A site made of small alanines and long charged side chains poses a double problem: a binder has to cover the nonpolar surface closely without burying a charge that has no partner. The target here was a MarR-family DNA-binding transcriptional regulator from Saccharopolyspora, possibly a single domain of it, and the binder was a helical miniprotein of 76 residues.

Target sequence: MAAGDVAASPPLTRTLARAARAVTASVEQVVRPEGLTFDQWLVVETLAAEGSLAMAELGERTMITGPTLTRLVDRLVTTALVYREVDPADRRKVMVHLSRRGEALHRAVAPKVAEVEQHLLGGLKRAGAVLEALEGMAER

Starting binder: MTRREKREEILRRVVARLPGLSEGQIRRLRRIIGYLIFLGMSAEEALRYYGDVPNSEAVLAAMREALEEVEREEAA

Folding the sequences together gives this model.
Amino acid sequence: MAAGDVAASPPLTRTLARAARAVTASVEQVVRPEGLTFDQWLVVETLAAEGSLAMAELGERTMITGPTLTRLVDRLVTTALVYREVDPADRRKVMVHLSRRGEALHRAVAPKVAEVEQHLLGGLKRAGAVLEALEGMAER
Amino acid sequence: MTRREKREEILRRVVARLPGLSEGQIRRLRRIIGYLIFLGMSAEEALRYYGDVPNSEAVLAAMREALEEVEREEAA
């Protein structure tokens, strides 16, 4: 009796994970010279596009877990890119703000990231439909 | 209104002026309008820095008009 081989299928999960890592690496090549990891860039970009956020909201928008997010924000505070403020309306809420230095960094870096993203999307047939499908999947 | 609410209202008016935007284009516009509201960028600056958008003159006009309308209503 011969041992059977199981042919590898292109599973959704592995395909998405590999694509995400490749995209993240491409963006990281752009942000790393500025002293940022991808996750630090994601925090900066989220604050730039969404405005100041409570830590819980920032975690929801970035999908970074609480302890990891706390460490990322601590590093961004140390480099003066963000700052914390207790919400005057709710003292249990800690708000995270981009500093002026953080805003300047975002202004310098965001166009470079946008170029990378446009290049990656330009390589996709039906990029709009692909993005819609992925967003629909994430919203379930 | 909060600045986040202002962003969403401006976005709604821009989308109303621009037929046929995809969901991806709307997400990009939301980000760009966020830069106007939260970073103080001009509409022209935000569009130039953050990529080519089809019909950029129409988009710019829609953004300027929506921003003016919302700001006028806040002042009233």

Every structure and every verdict on binding below came from computation, with no experiment behind it.

One target helix presented A48 and A49 between the acidic E45 and E50, and a second helical stretch presented E103, H106, R107, A110 and P111. Both chains had a glutamate at position 45, so its owner is always named. Each step mutated the incumbent, the best design up to that point, and was judged against it. Mutations were carried forward only when the variant came out ahead.

The first step combined R27->N and G34->Y in the binder's second helix. R27 had formed a salt bridge with target E135 and rested against it, while G34 had only grazed target A48 and A49. Predicted binding was greatly reduced, and the variant could not be placed reliably on the target. A tyrosine may not have fitted where glycine let the helices approach, but the removal of the salt bridge could also have contributed.

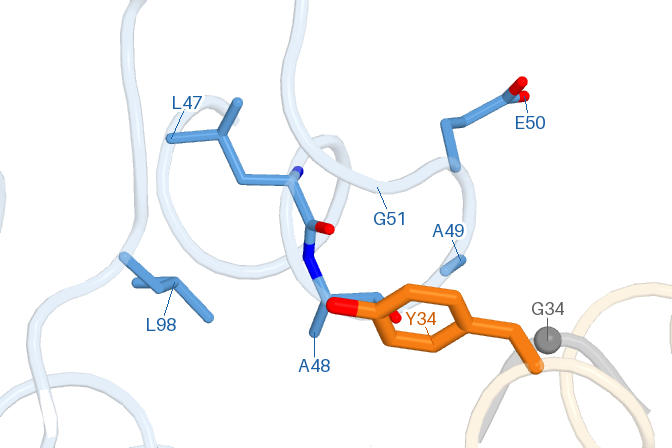
G34->Y overlaid on the incumbent's pose near target A48, A49 and E50, with the old side chain gray, the new one orange and target residues blue. Throughout, dashed lines are the polar contacts of just the one model drawn; the description keeps to bonds found in a majority of the models.

Next came R28->S, in the second helix, and Y49->M, in the third. R28 had made no lasting contact with the target, and Y49 had leaned on target P111. Predicted binding was essentially unchanged, so the incumbent stayed. S28 likewise found no partner, while M49 lay against target A110 and P111. This suggested that a flexible nonpolar chain could serve that patch about as well as an aromatic ring.

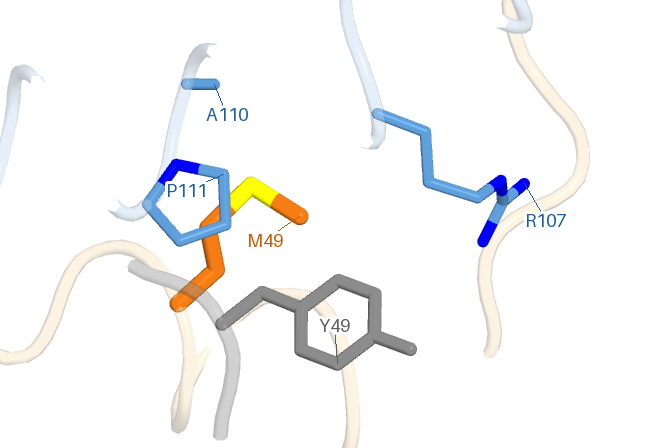
Y49->M beside target R107, A110 and P111.

Step three paired R28->D, at that same non-contacting position, with G51->E, at a binder loop glycine that had brushed target Q118. The variant came out far behind in the prediction and had no dependable binding geometry. The old contacts did little to explain this. Added negative charge might have been unwelcome near a glutamate-rich site, or the loop might have needed the flexibility of glycine.

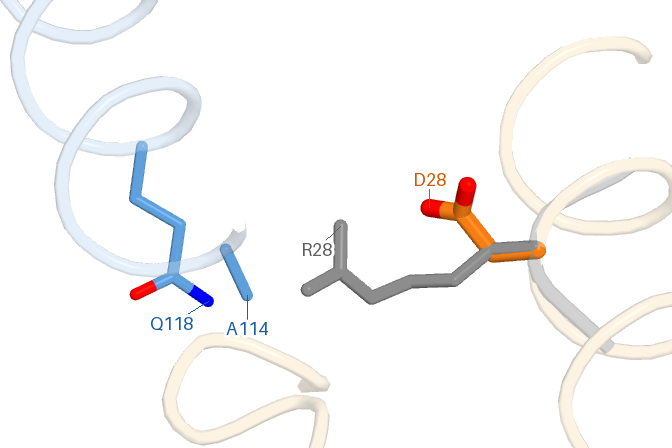
R28->D overlaid on the incumbent's pose, with target A114 and Q118.

In step four the binder received R4->Y and Y50->F. R4, in the first helix, had hydrogen-bonded to the backbone of target S52 while sitting near the like charge of target R61. Y50, in the third, had lightly touched target H106, A110 and Q118. Predicted binding was reduced, and the placement of the variant was uncertain. Any relief of charge repulsion apparently failed to offset the other effects of the pair, which included removing the arginine's hydrogen-bond donors and the hydroxyl of Y50.

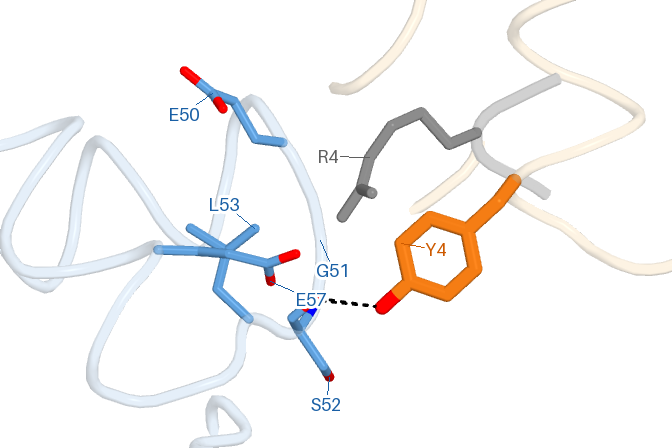
R4->Y beside target E50, G51, S52 and L53.

Step five was a single charge reversal, E45->K, in the binder's third helix, where the glutamate had formed a salt bridge with target R107. This put the design far behind in the prediction, with no trustworthy model of the complex. The likely cause was electrostatic, since lysine would have turned an attraction to that arginine into a repulsion.

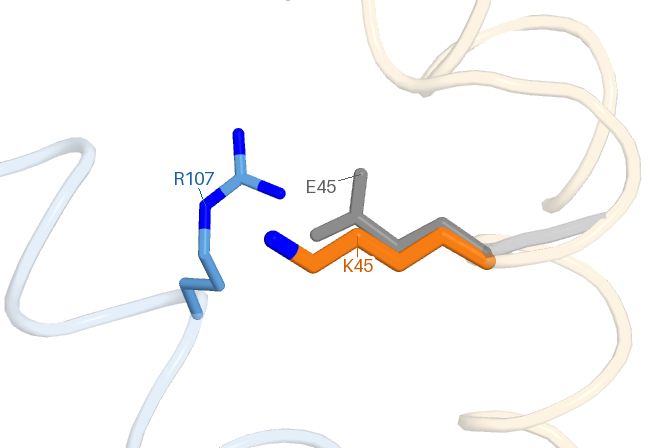
Binder E45->K overlaid on the incumbent's pose, with target R107.

Two side chains in the second helix grew in step six, through G34->V and L39->W. G34 had skimmed target A48 and A49, and L39 had nestled against target A48, E103 and H106. Predicted binding fell sharply, and no clear docking arrangement emerged. Crowding at either position was plausible. Both replacements of G34 had now accompanied large losses, although neither had been made alone.

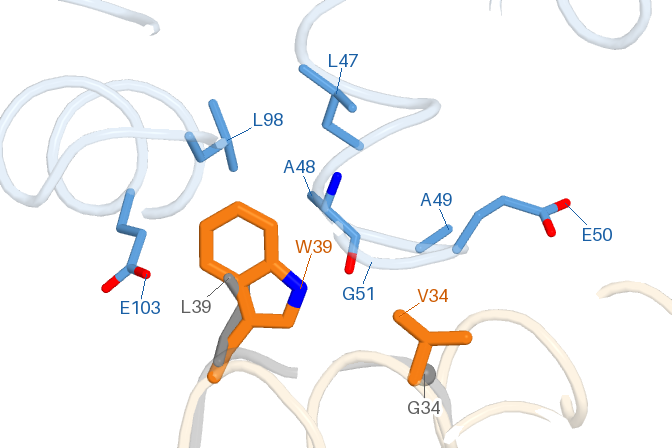
L39->W and G34->V overlaid on the incumbent's pose, with target A48, A49, L98 and E103.

Step seven made F38->H in the second helix. The phenylalanine had covered target A49, E50 and G51, where a helix gave way to a loop. The variant came out behind in the prediction, and its position on the target was left in doubt. Histidine kept a flat ring, but a smaller and more polar one, which probably made a poorer cover for an alanine methyl group and the adjoining backbone.

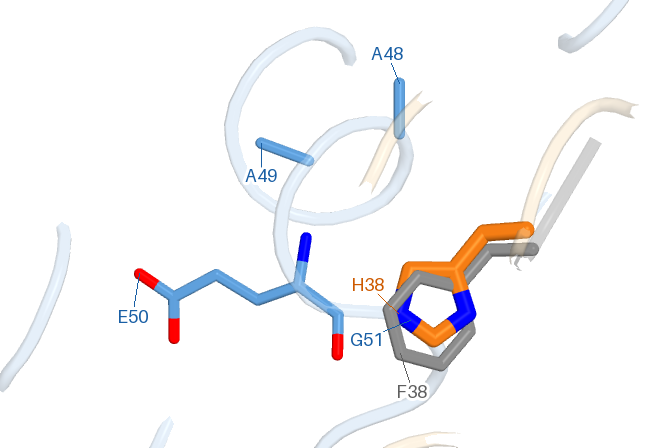
F38->H beside target A48, A49, E50 and G51.

In step eight, L39->V shortened the side chain that had lain against target A48, E103 and H106. Predicted binding was greatly improved, and this variant became the incumbent. V39 still touched target A48 and E103 but no longer rested on H106. Elsewhere, binder R31 gained a salt bridge to target E50 and the backbone of binder G40 gained a hydrogen bond to target R107, while binder R27 lost its hold on target E135. A more compact nonpolar residue seemed to let the helix settle differently, bringing its neighbors within reach of polar partners.

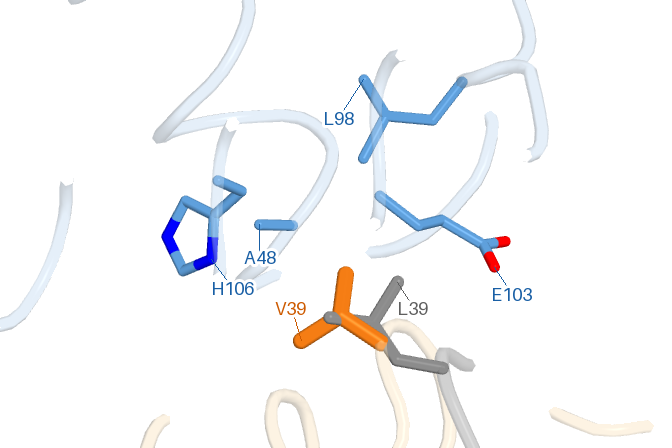
L39->V among target A48, L98, E103 and H106.

Step nine introduced two acids, R7->E and V39->D. In the new incumbent, R7 of the first helix had made only glancing contact with target A49 and E50, and V39 had sat against target A48 and E103. The prediction placed the variant far behind and gave it no reliable orientation. Each new carboxylate would have faced a target glutamate, so repulsion at either position could have been responsible.

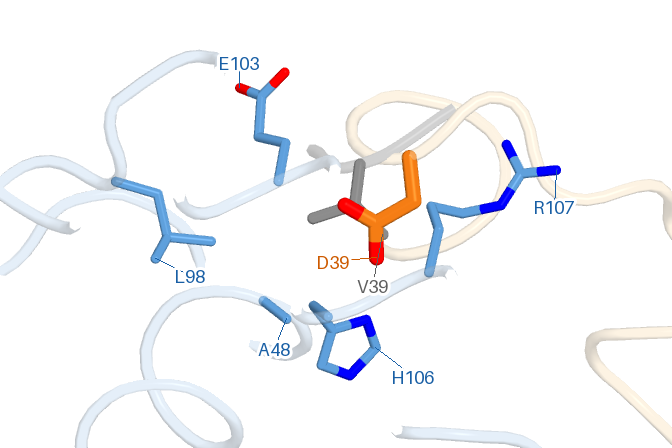
V39->D overlaid on the incumbent's pose, with target A48, E103, H106 and R107.

Step ten tested M41->Y in the loop between the binder's second and third helices, where methionine had just reached target H106 and R107. Predicted binding was reduced. Yet Y41 lay against both residues and hydrogen-bonded to the histidine, binder R27 regained its salt bridge with target E135, and binder V39 now met target R107. These contacts did not explain the loss, and they showed that a busier interface need not be a better one.

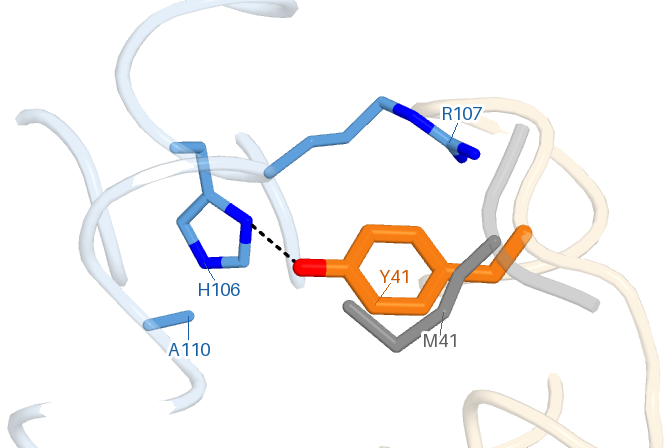
M41->Y beside target H106, R107 and A110.

V39->K and Y50->F made up step eleven. The valine had contacted target A48 and E103, and the tyrosine had been at the fringe of target E45, H106 and A110. There was a large drop in predicted binding, with no well-defined complex. Although lysine might in principle have paired with target E103, its length and charge probably suited this close-packed position poorly. Y50->F had also been part of an earlier loss, however, and could have shared the blame.

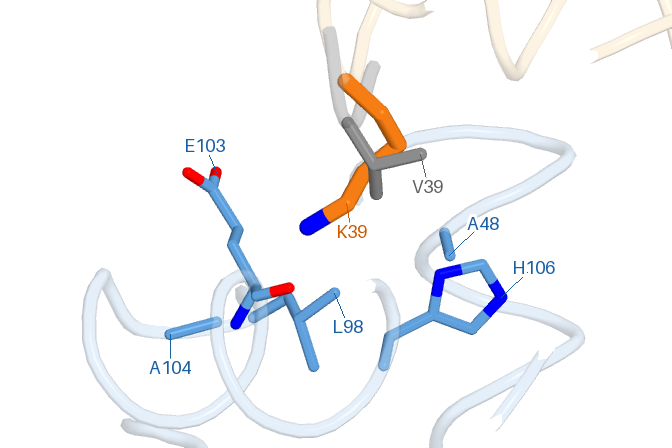
V39->K among target A48, L98, E103 and H106.

Step twelve combined M41->Y with Y49->V. M41 had been in marginal contact with target H106 and R107. Y49 had rested on target P111 and A114, with its backbone hydrogen-bonded to target Q118. The pair came out ahead in the prediction, and both mutations joined V39 in the incumbent.

Y41 lay against target H106 and R107 and now hydrogen-bonded to both the side chain and the backbone of that histidine, while V49 covered target A110, P111 and A114. Binder R7 gained a hydrogen bond to the backbone of target A49, the backbone of binder G24 gained one to target E132, and binder R27 came to rest on target E135. The backbone bonds from binder positions 48 and 49 to target Q118 disappeared. Since M41->Y alone had fallen behind, Y49->V made the difference in this background, perhaps because the smaller residue let Y41 seat more favorably. Whether valine would have helped without Y41 was not tested.

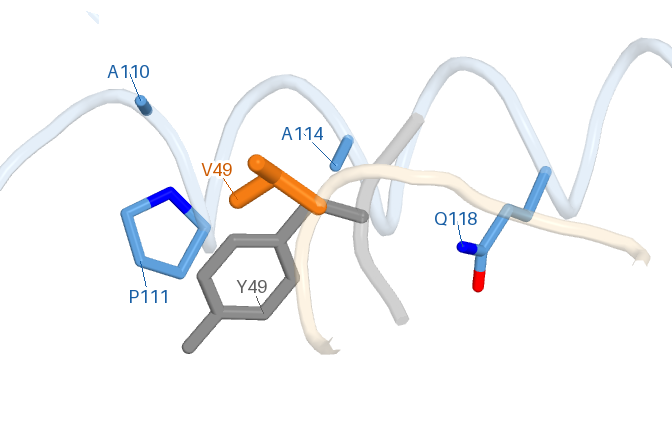
Y49->V beside target A110, P111, A114 and Q118.

Step thirteen brought R3->K in the first helix together with L36->Y and I37->V in the second. None of the old residues had touched the target consistently. Predicted binding was improved, and all three were carried forward. The new residues made no persistent contacts either, and binder V49 lost its contact with target A110. The interface thus offered no explanation. An effect on the binder's own helix packing was possible, but no single mutation could be credited.

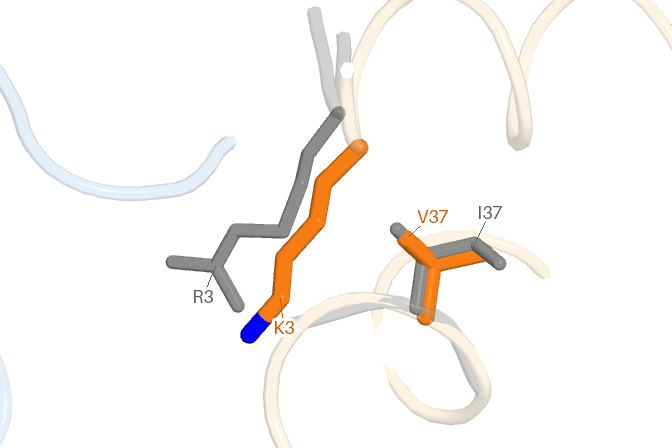
R3->K and I37->V, with no target residue near enough to be drawn.

In step fourteen, Y41->D replaced the ring that had hydrogen-bonded to target H106 and lain against both H106 and R107. The design fell far behind in the prediction. D41 scarcely reached target R107, and the effects spread: among other shifts, binder R7 lost its bond to target A49, and binder V39 traded its packing against target R107 for a backbone hydrogen bond. Aspartate was probably too short and polar to cover this surface as tyrosine had, despite a charge complementary to the arginine.

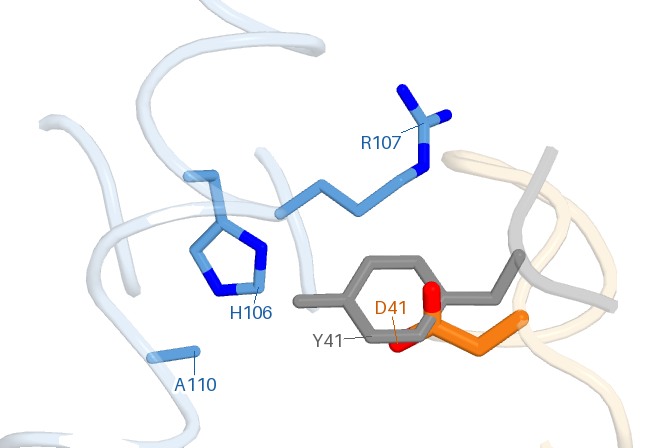
Y41->D beside target H106, R107 and A110.

Step fifteen made R31->V in the second helix. The arginine had bridged target E45 and E50 while lying across target A49. Predicted binding was reduced. V31 kept the contact with the alanine but could form neither salt bridge, which suggested that charge pairing at this position added something beyond nonpolar contact.

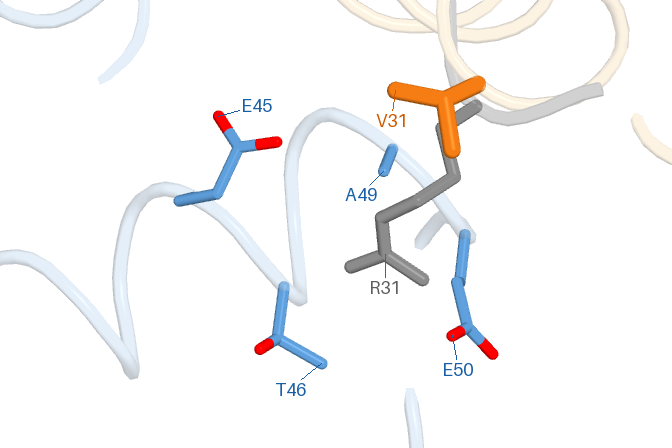
R31->V beside target E45, T46, A49 and E50.

One helical turn along, step sixteen made Y35->S. The tyrosine had hydrogen-bonded to target E45 and pressed against target E45, A48, A49 and H106. The variant came out far behind in the prediction. S35 only brushed the two alanines, and binder R7 lost its bond to target A49, although binder V49 regained target A110. Serine retained a hydroxyl but presumably lacked the reach to deliver it, as well as the bulk to span the two target helices.

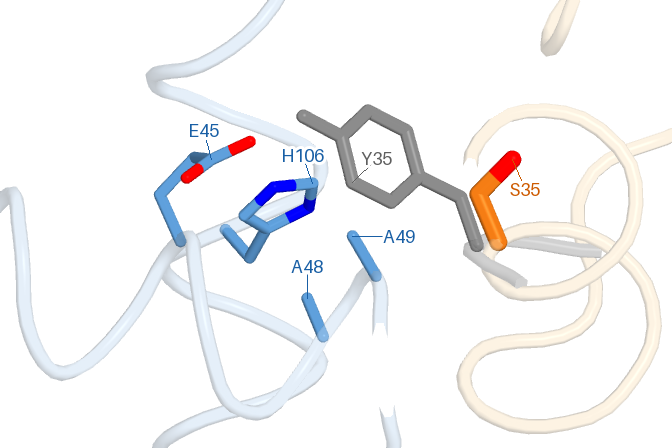
Y35->S among target E45, A48, A49 and H106.

Step seventeen altered the binder's third helix with E45->D, R48->F and V49->A. Binder E45 had paired with target R107, R48 had lacked a regular partner, and V49 had sat on target P111. Predicted binding was greatly reduced. Neither D45 nor F48 held a stable contact, binder A49 only grazed target A110, P111 and A114, and binder V39 again exchanged packing for a backbone bond to target R107. Shortening two contacting side chains was a likely cause, though the three mutations could not be separated.

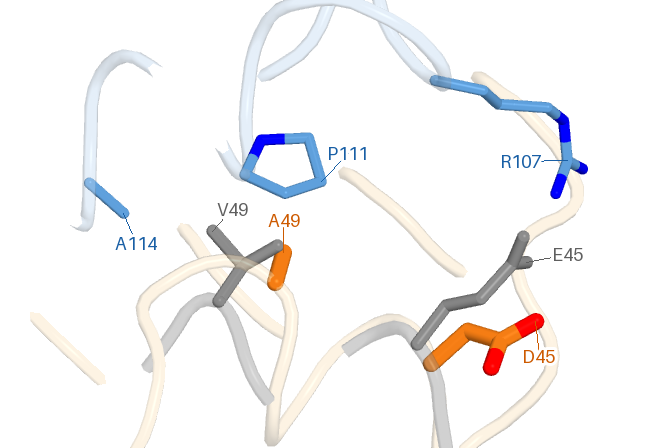
Binder V49->A and E45->D, with target R107, P111 and A114.

The best design overall was the one from step thirteen, which carried R3->K, L36->Y, I37->V, L39->V, M41->Y and Y49->V. It came out far ahead of the starting binder in the prediction, and its interface was modelled with confidence.

Final binder: MTKREKREEILRRVVARLPGLSEGQIRRLRRIIGYYVFVGYSAEEALRVYGDVPNSEAVLAAMREALEEVEREEAA

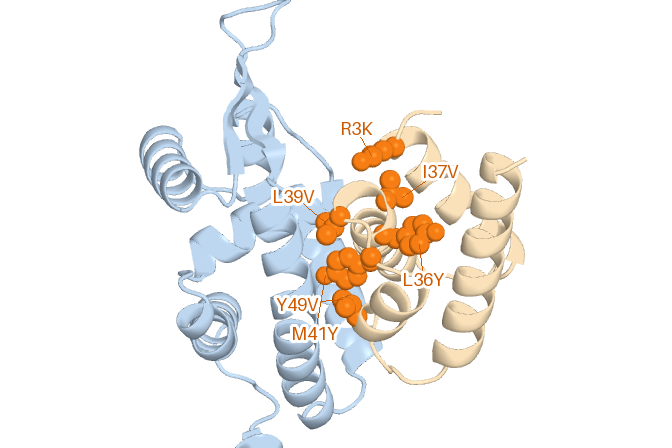
The whole final complex, with the target pale blue, the binder pale orange and the side chains that differ from the start as orange spheres.

Taken together, the predictions favored a binder whose second helix covered target A48 and A49 with closely fitted side chains. That meant a tyrosine at binder position 35 reaching target E45 and H106, a phenylalanine at 38, and a compact valine at 39, the clearest gain from a single mutation. Around this core they favored complementary charges, with binder R31 between target E45 and E50, and binder E45 facing target R107. A tyrosine at binder position 41, against target H106 and R107, was favored only in company with valine at 49, on target P111. At the edges of the final model, binder R4 and R7 bonded to the target backbone, binder S22 bonded to target E132, and binder R27 paired with target E135 and E139, though none of these was tested alone.

The predictions disfavored small polar residues at binder positions 35 and 41, histidine at 38, loss of the positive charge at 31 and reversal of the negative charge at 45. On the weaker evidence of combined mutations, they also favored keeping glycine at 34, avoiding bulk or charge at 39, and leaving the side chains at 45 and 49 long enough to reach their partners.